# Substitutions in a nanobody against a DUF2283 domain-containing protein

A single phenylalanine sits among the aliphatic and charged side chains of this site, on a strand of a DUF2283 domain-containing protein from the Microgenomates group. The binder is a nanobody, and numbering is sequential along each chain rather than following an antibody scheme. All structures and outcomes here are computed, and none is measured.

Target sequence: MARVKYRYDQEDDVLMVFLGKGKIDDAQQSGNIISHLSAKGELLLLEILNASKFLKETSEVFPKEVKQQALAS

Starting nanobody: EVQLVESGGGLVQAGGSLRLSCAASGSITDENLLRWYRQAPGKQRELVASIASERSIIYVDSVKGRFTISRDNAENTLYLQMNSLKPEDTAVYYCWDLDLGGDYDEYWGQGTQVTVSS

The predicted pose of the binder on its target:
Amino acid sequence: MARVKYRYDQEDDVLMVFLGKGKIDDAQQSGNIISHLSAKGELLLLEILNASKFLKETSEVFPKEVKQQALAS
Amino acid sequence: EVQLVESGGGLVQAGGSLRLSCAASGSITDENLLRWYRQAPGKQRELVASIASERSIIYVDSVKGRFTISRDNAENTLYLQMNSLKPEDTAVYYCWDLDLGGDYDEYWGQGTQVTVSS
Repeated sequence: MARVKYRYDQEDDVLMVFLGKGKIDDAQQSGNIISHLSAKGELLLLEILNASKFLKETSEVFPKEVKQQALAS
Repeated sequence: EVQLVESGGGLVQAGGSLRLSCAASGSITDENLLRWYRQAPGKQRELVASIASERSIIYVDSVKGRFTISRDNAENTLYLQMNSLKPEDTAVYYCWDLDLGGDYDEYWGQGTQVTVSS
């Protein structure tokens, strides 16, 4: 499984999903989700705003460990 | 380790302008995601503007057309030009840096106060 790193910012209620390293060339926002892309179109960083509400509404989709990390930090 | 130092805050009348600067102690490259956040008393901190490259600039709706985020790679400095200031812009403004070239290290400045009087 590819190594995916998660970071939940409790103060701002943002879940960051780190998918790759490098230079960000483009950013796209759709609702509460911001996607940061390389020049080749690779997704480097995904940010989920208002993450506590998002995770509650989609709790059956995410593993228990991810939900616990996002809410505990 | 990168240290971020904000400057340029102060007291200004509504309709006025301020330019905020954020000086980084280390090199800032295209692998850094840079942002300005603000926090008004009693409110949650909010994103104001974000920049990685010229094609990756984001503003919160309340500041579009009035604020301009920019960066100077030669001076390792992030800027926020704030025009047509309103009392609701009153807040502590923070500089933020995320390094996607390294270990995803995240750095915050200590903040600079902006106060807009009517």

Each trial alters the working design, the best nanobody so far, and is compared with it.

## Trial 1: L100Y and Y104A

In CDR3, Leu100 rests on target Ile24 and forms a backbone hydrogen bond with Gly22. Tyr104 lies against target Lys5, Phe18 and Lys21 and hydrogen-bonds to Arg7 and Gly20. Replacing them with tyrosine and alanine gives a predicted loss. The variant has no reliable pose, so the cause is uncertain, though alanine gives up a broad ring surface.

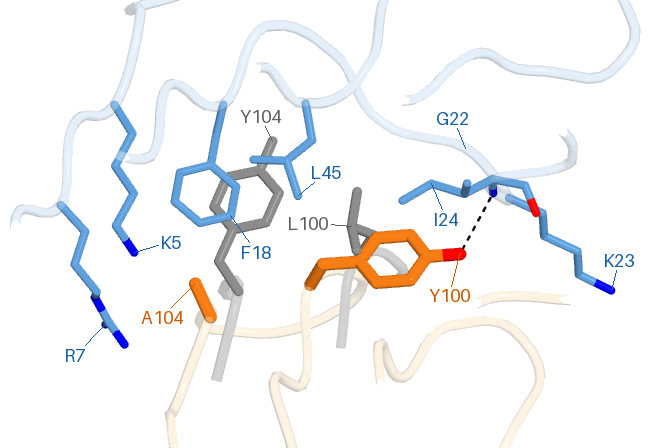
L100Y and Y104A near target Lys5, Phe18 and Ile24, with old side chains in gray, new ones in orange and target residues in blue. In every panel, a dashed line is a polar contact in that particular model; the text counts only contacts that most of the models share.

## Trial 2: L98G and L100S

Two CDR3 leucines shrink together: Leu98, which contacts target Phe18, and Leu100, which contacts Ile24. Predicted affinity decreases sharply, and the nanobody cannot be placed with confidence. Stripping away both nonpolar side chains probably leaves this hydrophobic patch poorly covered.

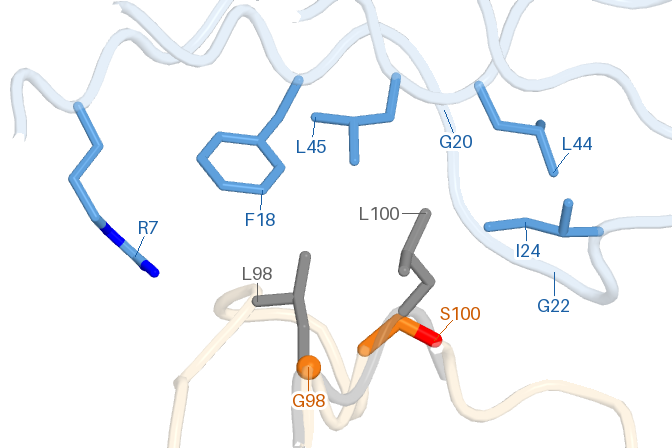
L98G and L100S laid onto the earlier design's pose, near target Phe18, Ile24, Leu44 and Leu45.

## Trial 3: I58M and Y104F

Ile58 in CDR2 touches target Ala27, while Tyr104 donates a hydrogen bond to the backbone of target Gly20. With methionine and phenylalanine in their places, predicted affinity is about the same, and neither is kept. Met58 also reaches target Ile34. Phe104 loses the Gly20 bond but preserves the ring contacts, hinting that the hydroxyl is dispensable.

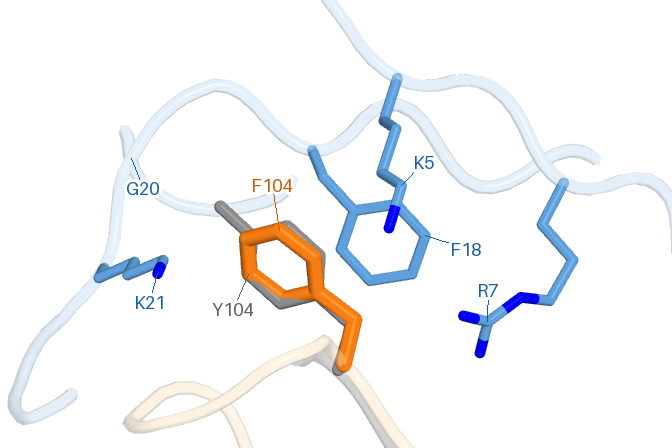
Y104F beside target Lys5, Arg7, Phe18, Gly20 and Lys21.

## Trial 4: E31Q and Y104E

Glu31 in CDR1 lies against target Gly22 and Lys23, and the Tyr104 ring meets Lys5, Phe18 and Lys21 of the target. The glutamine and glutamate variant underperforms in silico. Glu104 forms salt bridges with Lys5 and Lys21, but Gln31 leaves Lys23, and binder Glu106 loses its salt bridge to target Arg7. Exposed ion pairs may be a poor trade for an aromatic ring, although either substitution could be responsible.

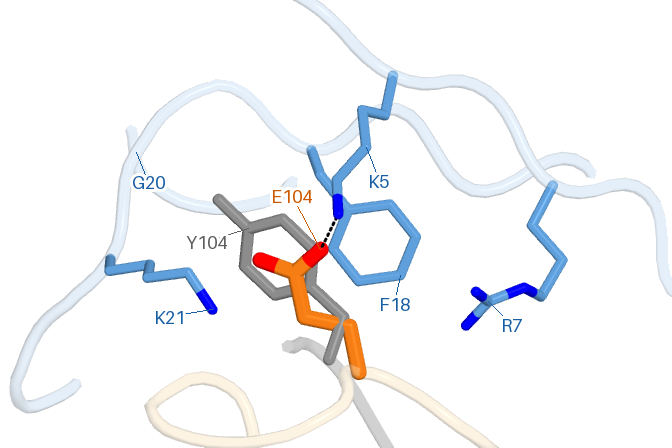
Y104E among target Lys5, Arg7, Phe18 and Lys21.

## Trial 5: S56G and L100F

Ser56 in CDR2, which rests on target Asp26, becomes glycine, and Leu100, on target Ile24, becomes phenylalanine. The result is a predicted gain, and both enter the working design. Phe100 spans target Phe18, Ile24, Leu44 and Leu45, while Gly56 only grazes Asp25 through Ala27. Fuller hydrophobic coverage and a more accommodating CDR2 backbone are both plausible reasons.

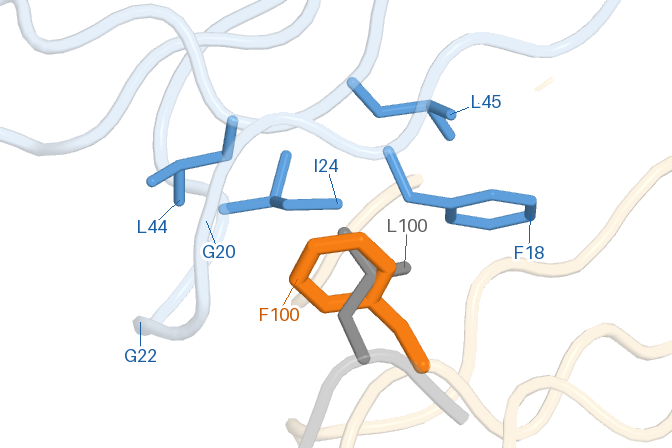
L100F with target Phe18, Ile24, Leu44 and Leu45.

## Trial 6: E54A

Glu54 in CDR2 makes no persistent contact with the target. Trimming it to alanine is computed to be neutral, so glutamate stays. Ala54 is equally detached, which likely explains the indifference.

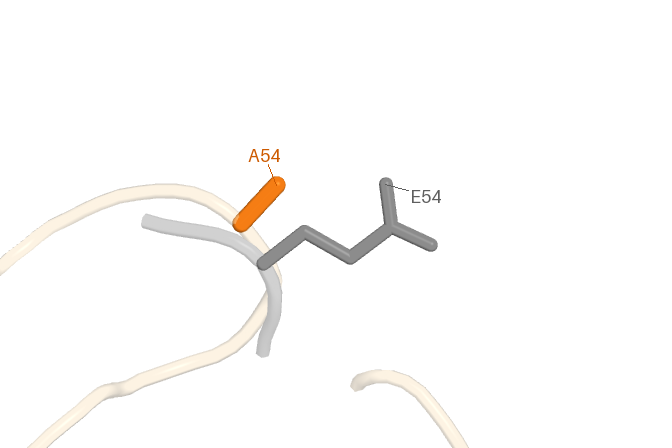
E54A, with no target residue close enough to be drawn.

## Trial 7: E31G and G56S

Glu31, now without a steady target contact, becomes glycine. Gly56, which skims target Asp25 through Ala27, reverts to serine. The pair is predicted to destabilize the complex. Ser56 rests on Asp26 again, while binder Ser53 shifts its hydrogen bond from target Ile24 to Asp25. Serine may disturb the fit of CDR2, but a looser CDR1 with Gly31 could also contribute.

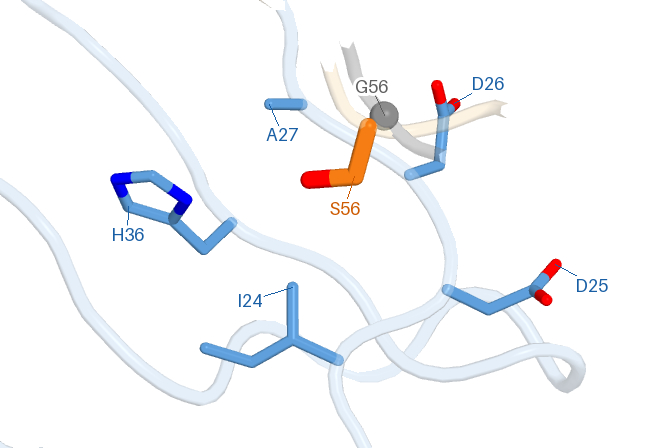
G56S near target Ile24, Asp25, Asp26 and Ala27.

## Trial 8: F100L and D105P

Phe100, covering target Phe18, Ile24, Leu44 and Leu45, returns to leucine. Asp105, a CDR3 residue with no lasting target contact, becomes proline. Predicted affinity holds roughly level, and the working design stands. Leu100 reaches Ile24 and Leu44 and bonds to the target Gly22 backbone, while Pro105 stays clear. Unless proline is compensating, leucine serves about as well here, so Gly56 may account for much of the gain in trial 5.

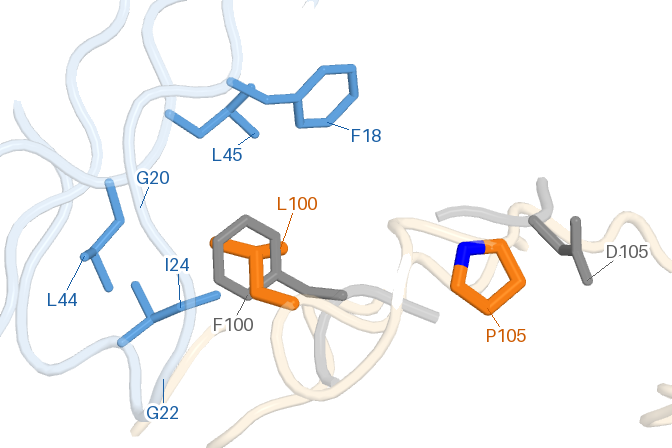
F100L and D105P, shown with target Phe18, Gly22, Ile24, Leu44 and Leu45.

## Trial 9: I58L

Ile58, in contact with target Ala27, is exchanged for its isomer leucine. This variant outperforms in silico and becomes the working design. Leu58 keeps Ala27 and adds target Gln28 and Gln29. Branching one carbon farther from the backbone probably fits this stretch of strand better.

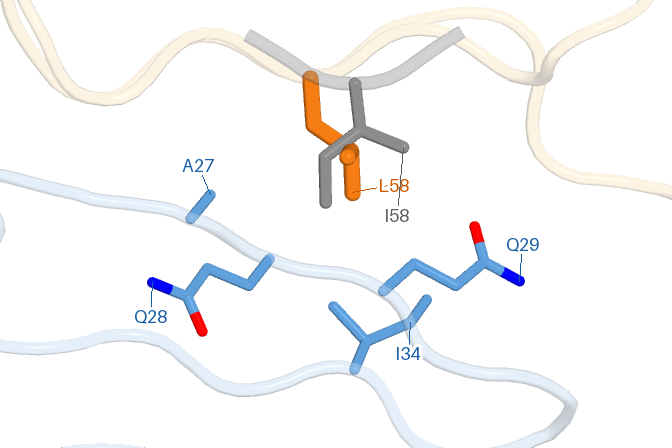
I58L beside target Ala27, Gln28, Gln29 and Ile34.

## Trial 10: A52P and E54A

In CDR2, Ala52 touches target Ile24 and becomes proline, while the unengaged Glu54 becomes alanine. Predicted affinity increases, and both are carried forward. Pro52 contacts target Ile24, Asp26 and Ala27, and Ala54 settles against Asp25 with a backbone hydrogen bond. Proline may hold the loop in a shape that matches the strand. E54A alone was neutral in an earlier design, which points to proline or to the combination.

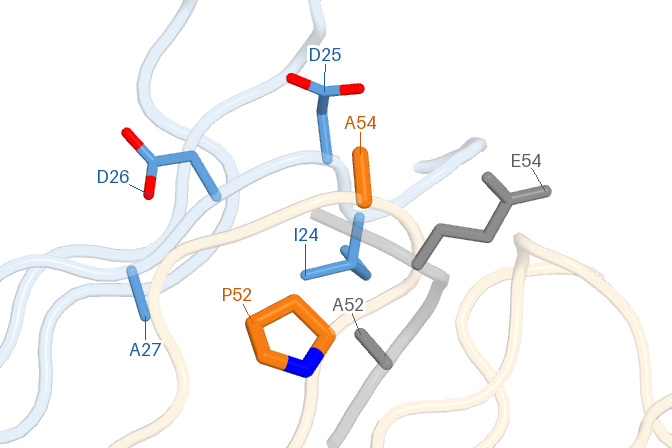
A52P and E54A along target Ile24, Asp25, Asp26 and Ala27.

## Trial 11: G56L and Y104F

Gly56 now hydrogen-bonds through its backbone to target Asp26, and Tyr104 lies on target Lys5, Phe18, Gly20 and Lys21. Introducing leucine and phenylalanine brings a large predicted loss, with no dependable pose. Since Y104F was tolerated in trial 3, suspicion falls on Leu56, which may not fit the closely engaged loop.

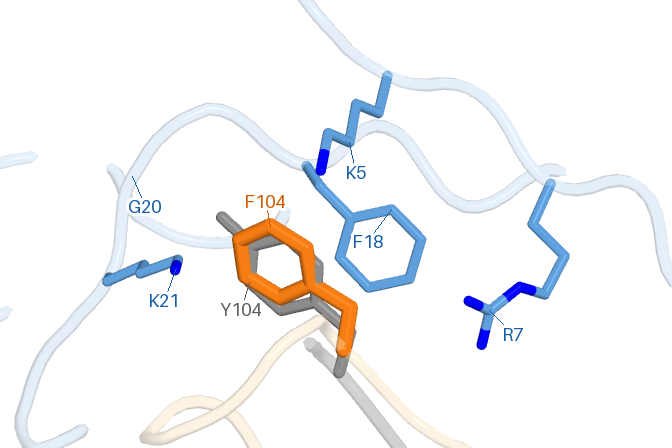
Y104F near target Lys5, Phe18, Gly20 and Lys21.

## Trial 12: P52I

Pro52, nestled against target Ile24, Asp26 and Ala27, becomes isoleucine. The substitution is computed to be unfavorable. Ile52 retains only Ile24, and CDR1 loses contacts with target Gly22 through Ile24. The position seems to reward proline's compact, constrained ring over hydrophobic bulk.

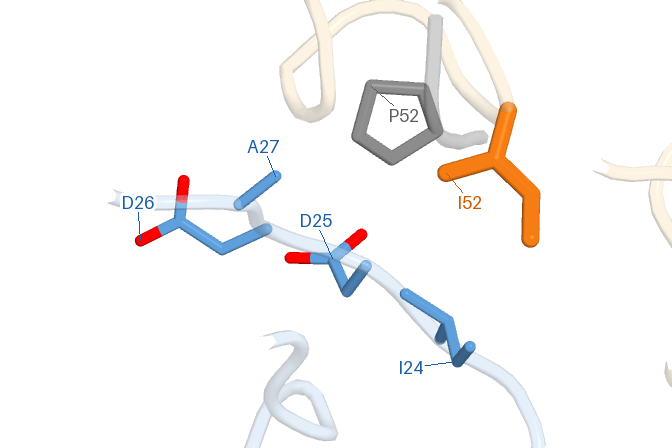
P52I next to target Ile24, Asp25, Asp26 and Ala27.

## Trial 13: G56R

Arginine replaces Gly56, whose backbone bonds to target Asp26. Predicted affinity drops steeply. Arg56 keeps that bond and touches target Ala27, but forms no salt bridge with the nearby aspartates. Binder Pro52 loses Ala27, and Ala54 loses its hold on target Asp25. A side chain here apparently displaces the rest of CDR2.

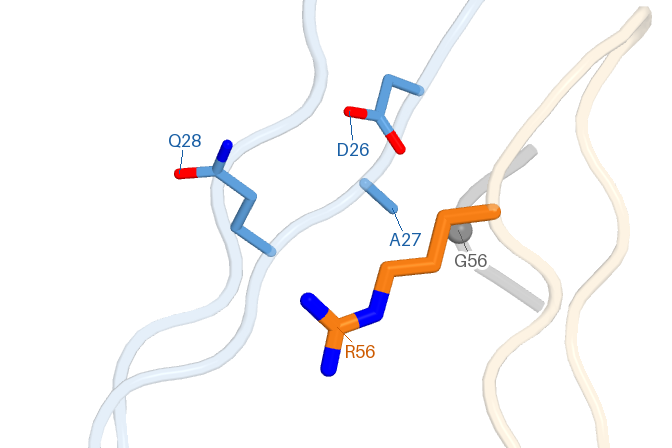
G56R beside target Asp26, Ala27 and Gln28.

## Trial 14: Y104F

Tyr104, whose hydroxyl bonds to the target Gly20 backbone, becomes phenylalanine with no accompanying substitution. There is essentially no predicted change, and tyrosine stays. Phe104 gives up that bond but keeps the ring contacts and the backbone bond to target Arg7. The hydroxyl therefore seems to add little, which implicates Leu56 further in trial 11.

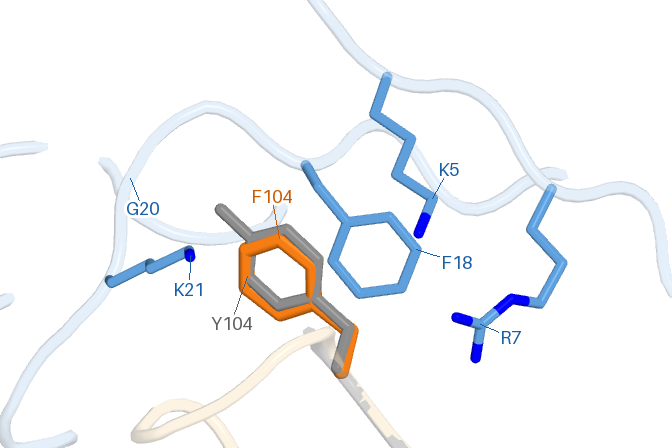
Y104F with target Lys5, Arg7, Phe18, Gly20 and Lys21.

## Trial 15: G56N and D103L

Gly56, bonded to target Asp26, becomes asparagine. Asp103 in CDR3, which only brushes target Lys5, Arg7 and Lys21, becomes leucine. Together they are predicted to destabilize the complex severely. Asn56 hydrogen-bonds to Asp26, but binder Pro52 loses target Ala27 and Leu58 loses Gln29. Leu103 remains peripheral. The pattern again suggests a need for glycine at 56, though removing an acid near basic target residues may add to the cost.

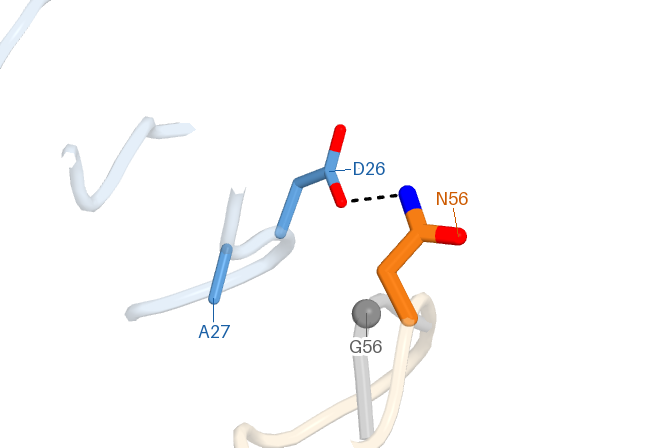
G56N near target Asp26 and Ala27.

## Trial 16: E106D

Glu106 in CDR3 forms a salt bridge with target Arg7 and lies near the like-charged Asp9. Shortened to aspartate, it underperforms in silico. Asp106 keeps the bridge and is no longer close to Asp9, while binder Phe100 slips off target Phe18. That slip carried no penalty in trial 14, so the contacts do not clearly explain the loss.

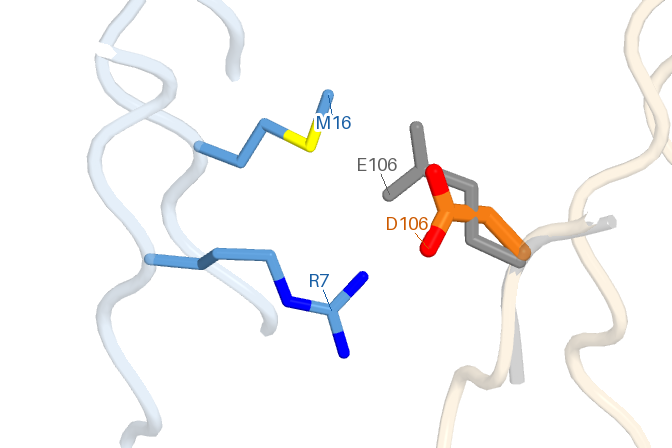
E106D with target Arg7 and Met16.

## The final design

The best design comes from trial 10 and carries A52P, E54A, S56G, I58L and L100F. It far outperforms the starting nanobody in silico, and its interface is predicted with confidence.

Final nanobody: EVQLVESGGGLVQAGGSLRLSCAASGSITDENLLRWYRQAPGKQRELVASIPSARGILYVDSVKGRFTISRDNAENTLYLQMNSLKPEDTAVYYCWDLDFGGDYDEYWGQGTQVTVSS

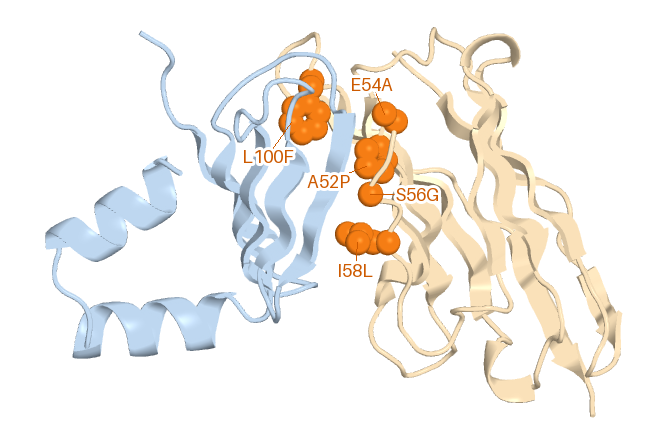
The final complex, with the target in pale blue, the binder in pale orange and side chains that differ from the start as orange spheres.

## What this target wants from a binder

The predictions favor a compact CDR2 that follows target Ile24 through Gln29 closely, making backbone hydrogen bonds. Binder position 52 prefers proline, 58 prefers leucine, and 56 does best as glycine. Every variant that puts a side chain back at 56 fares worse, although only arginine is tested alone.

In CDR3, the predictions favor nonpolar coverage of target Phe18, Ile24, Leu44 and Leu45, supplied by Leu98 and a phenylalanine, or perhaps leucine, at 100. Position 104 suits an aromatic ring, either tyrosine or phenylalanine, and 106 prefers glutamate to aspartate opposite target Arg7. Binder Arg35, Arg45 and Arg55 form modelled salt bridges with target acids, but their contributions are untested.

The substitutions to avoid, on these predictions, are any side chain at 56, isoleucine at 52, shrinking 98 and 100 together, and probably a small or acidic residue at 104.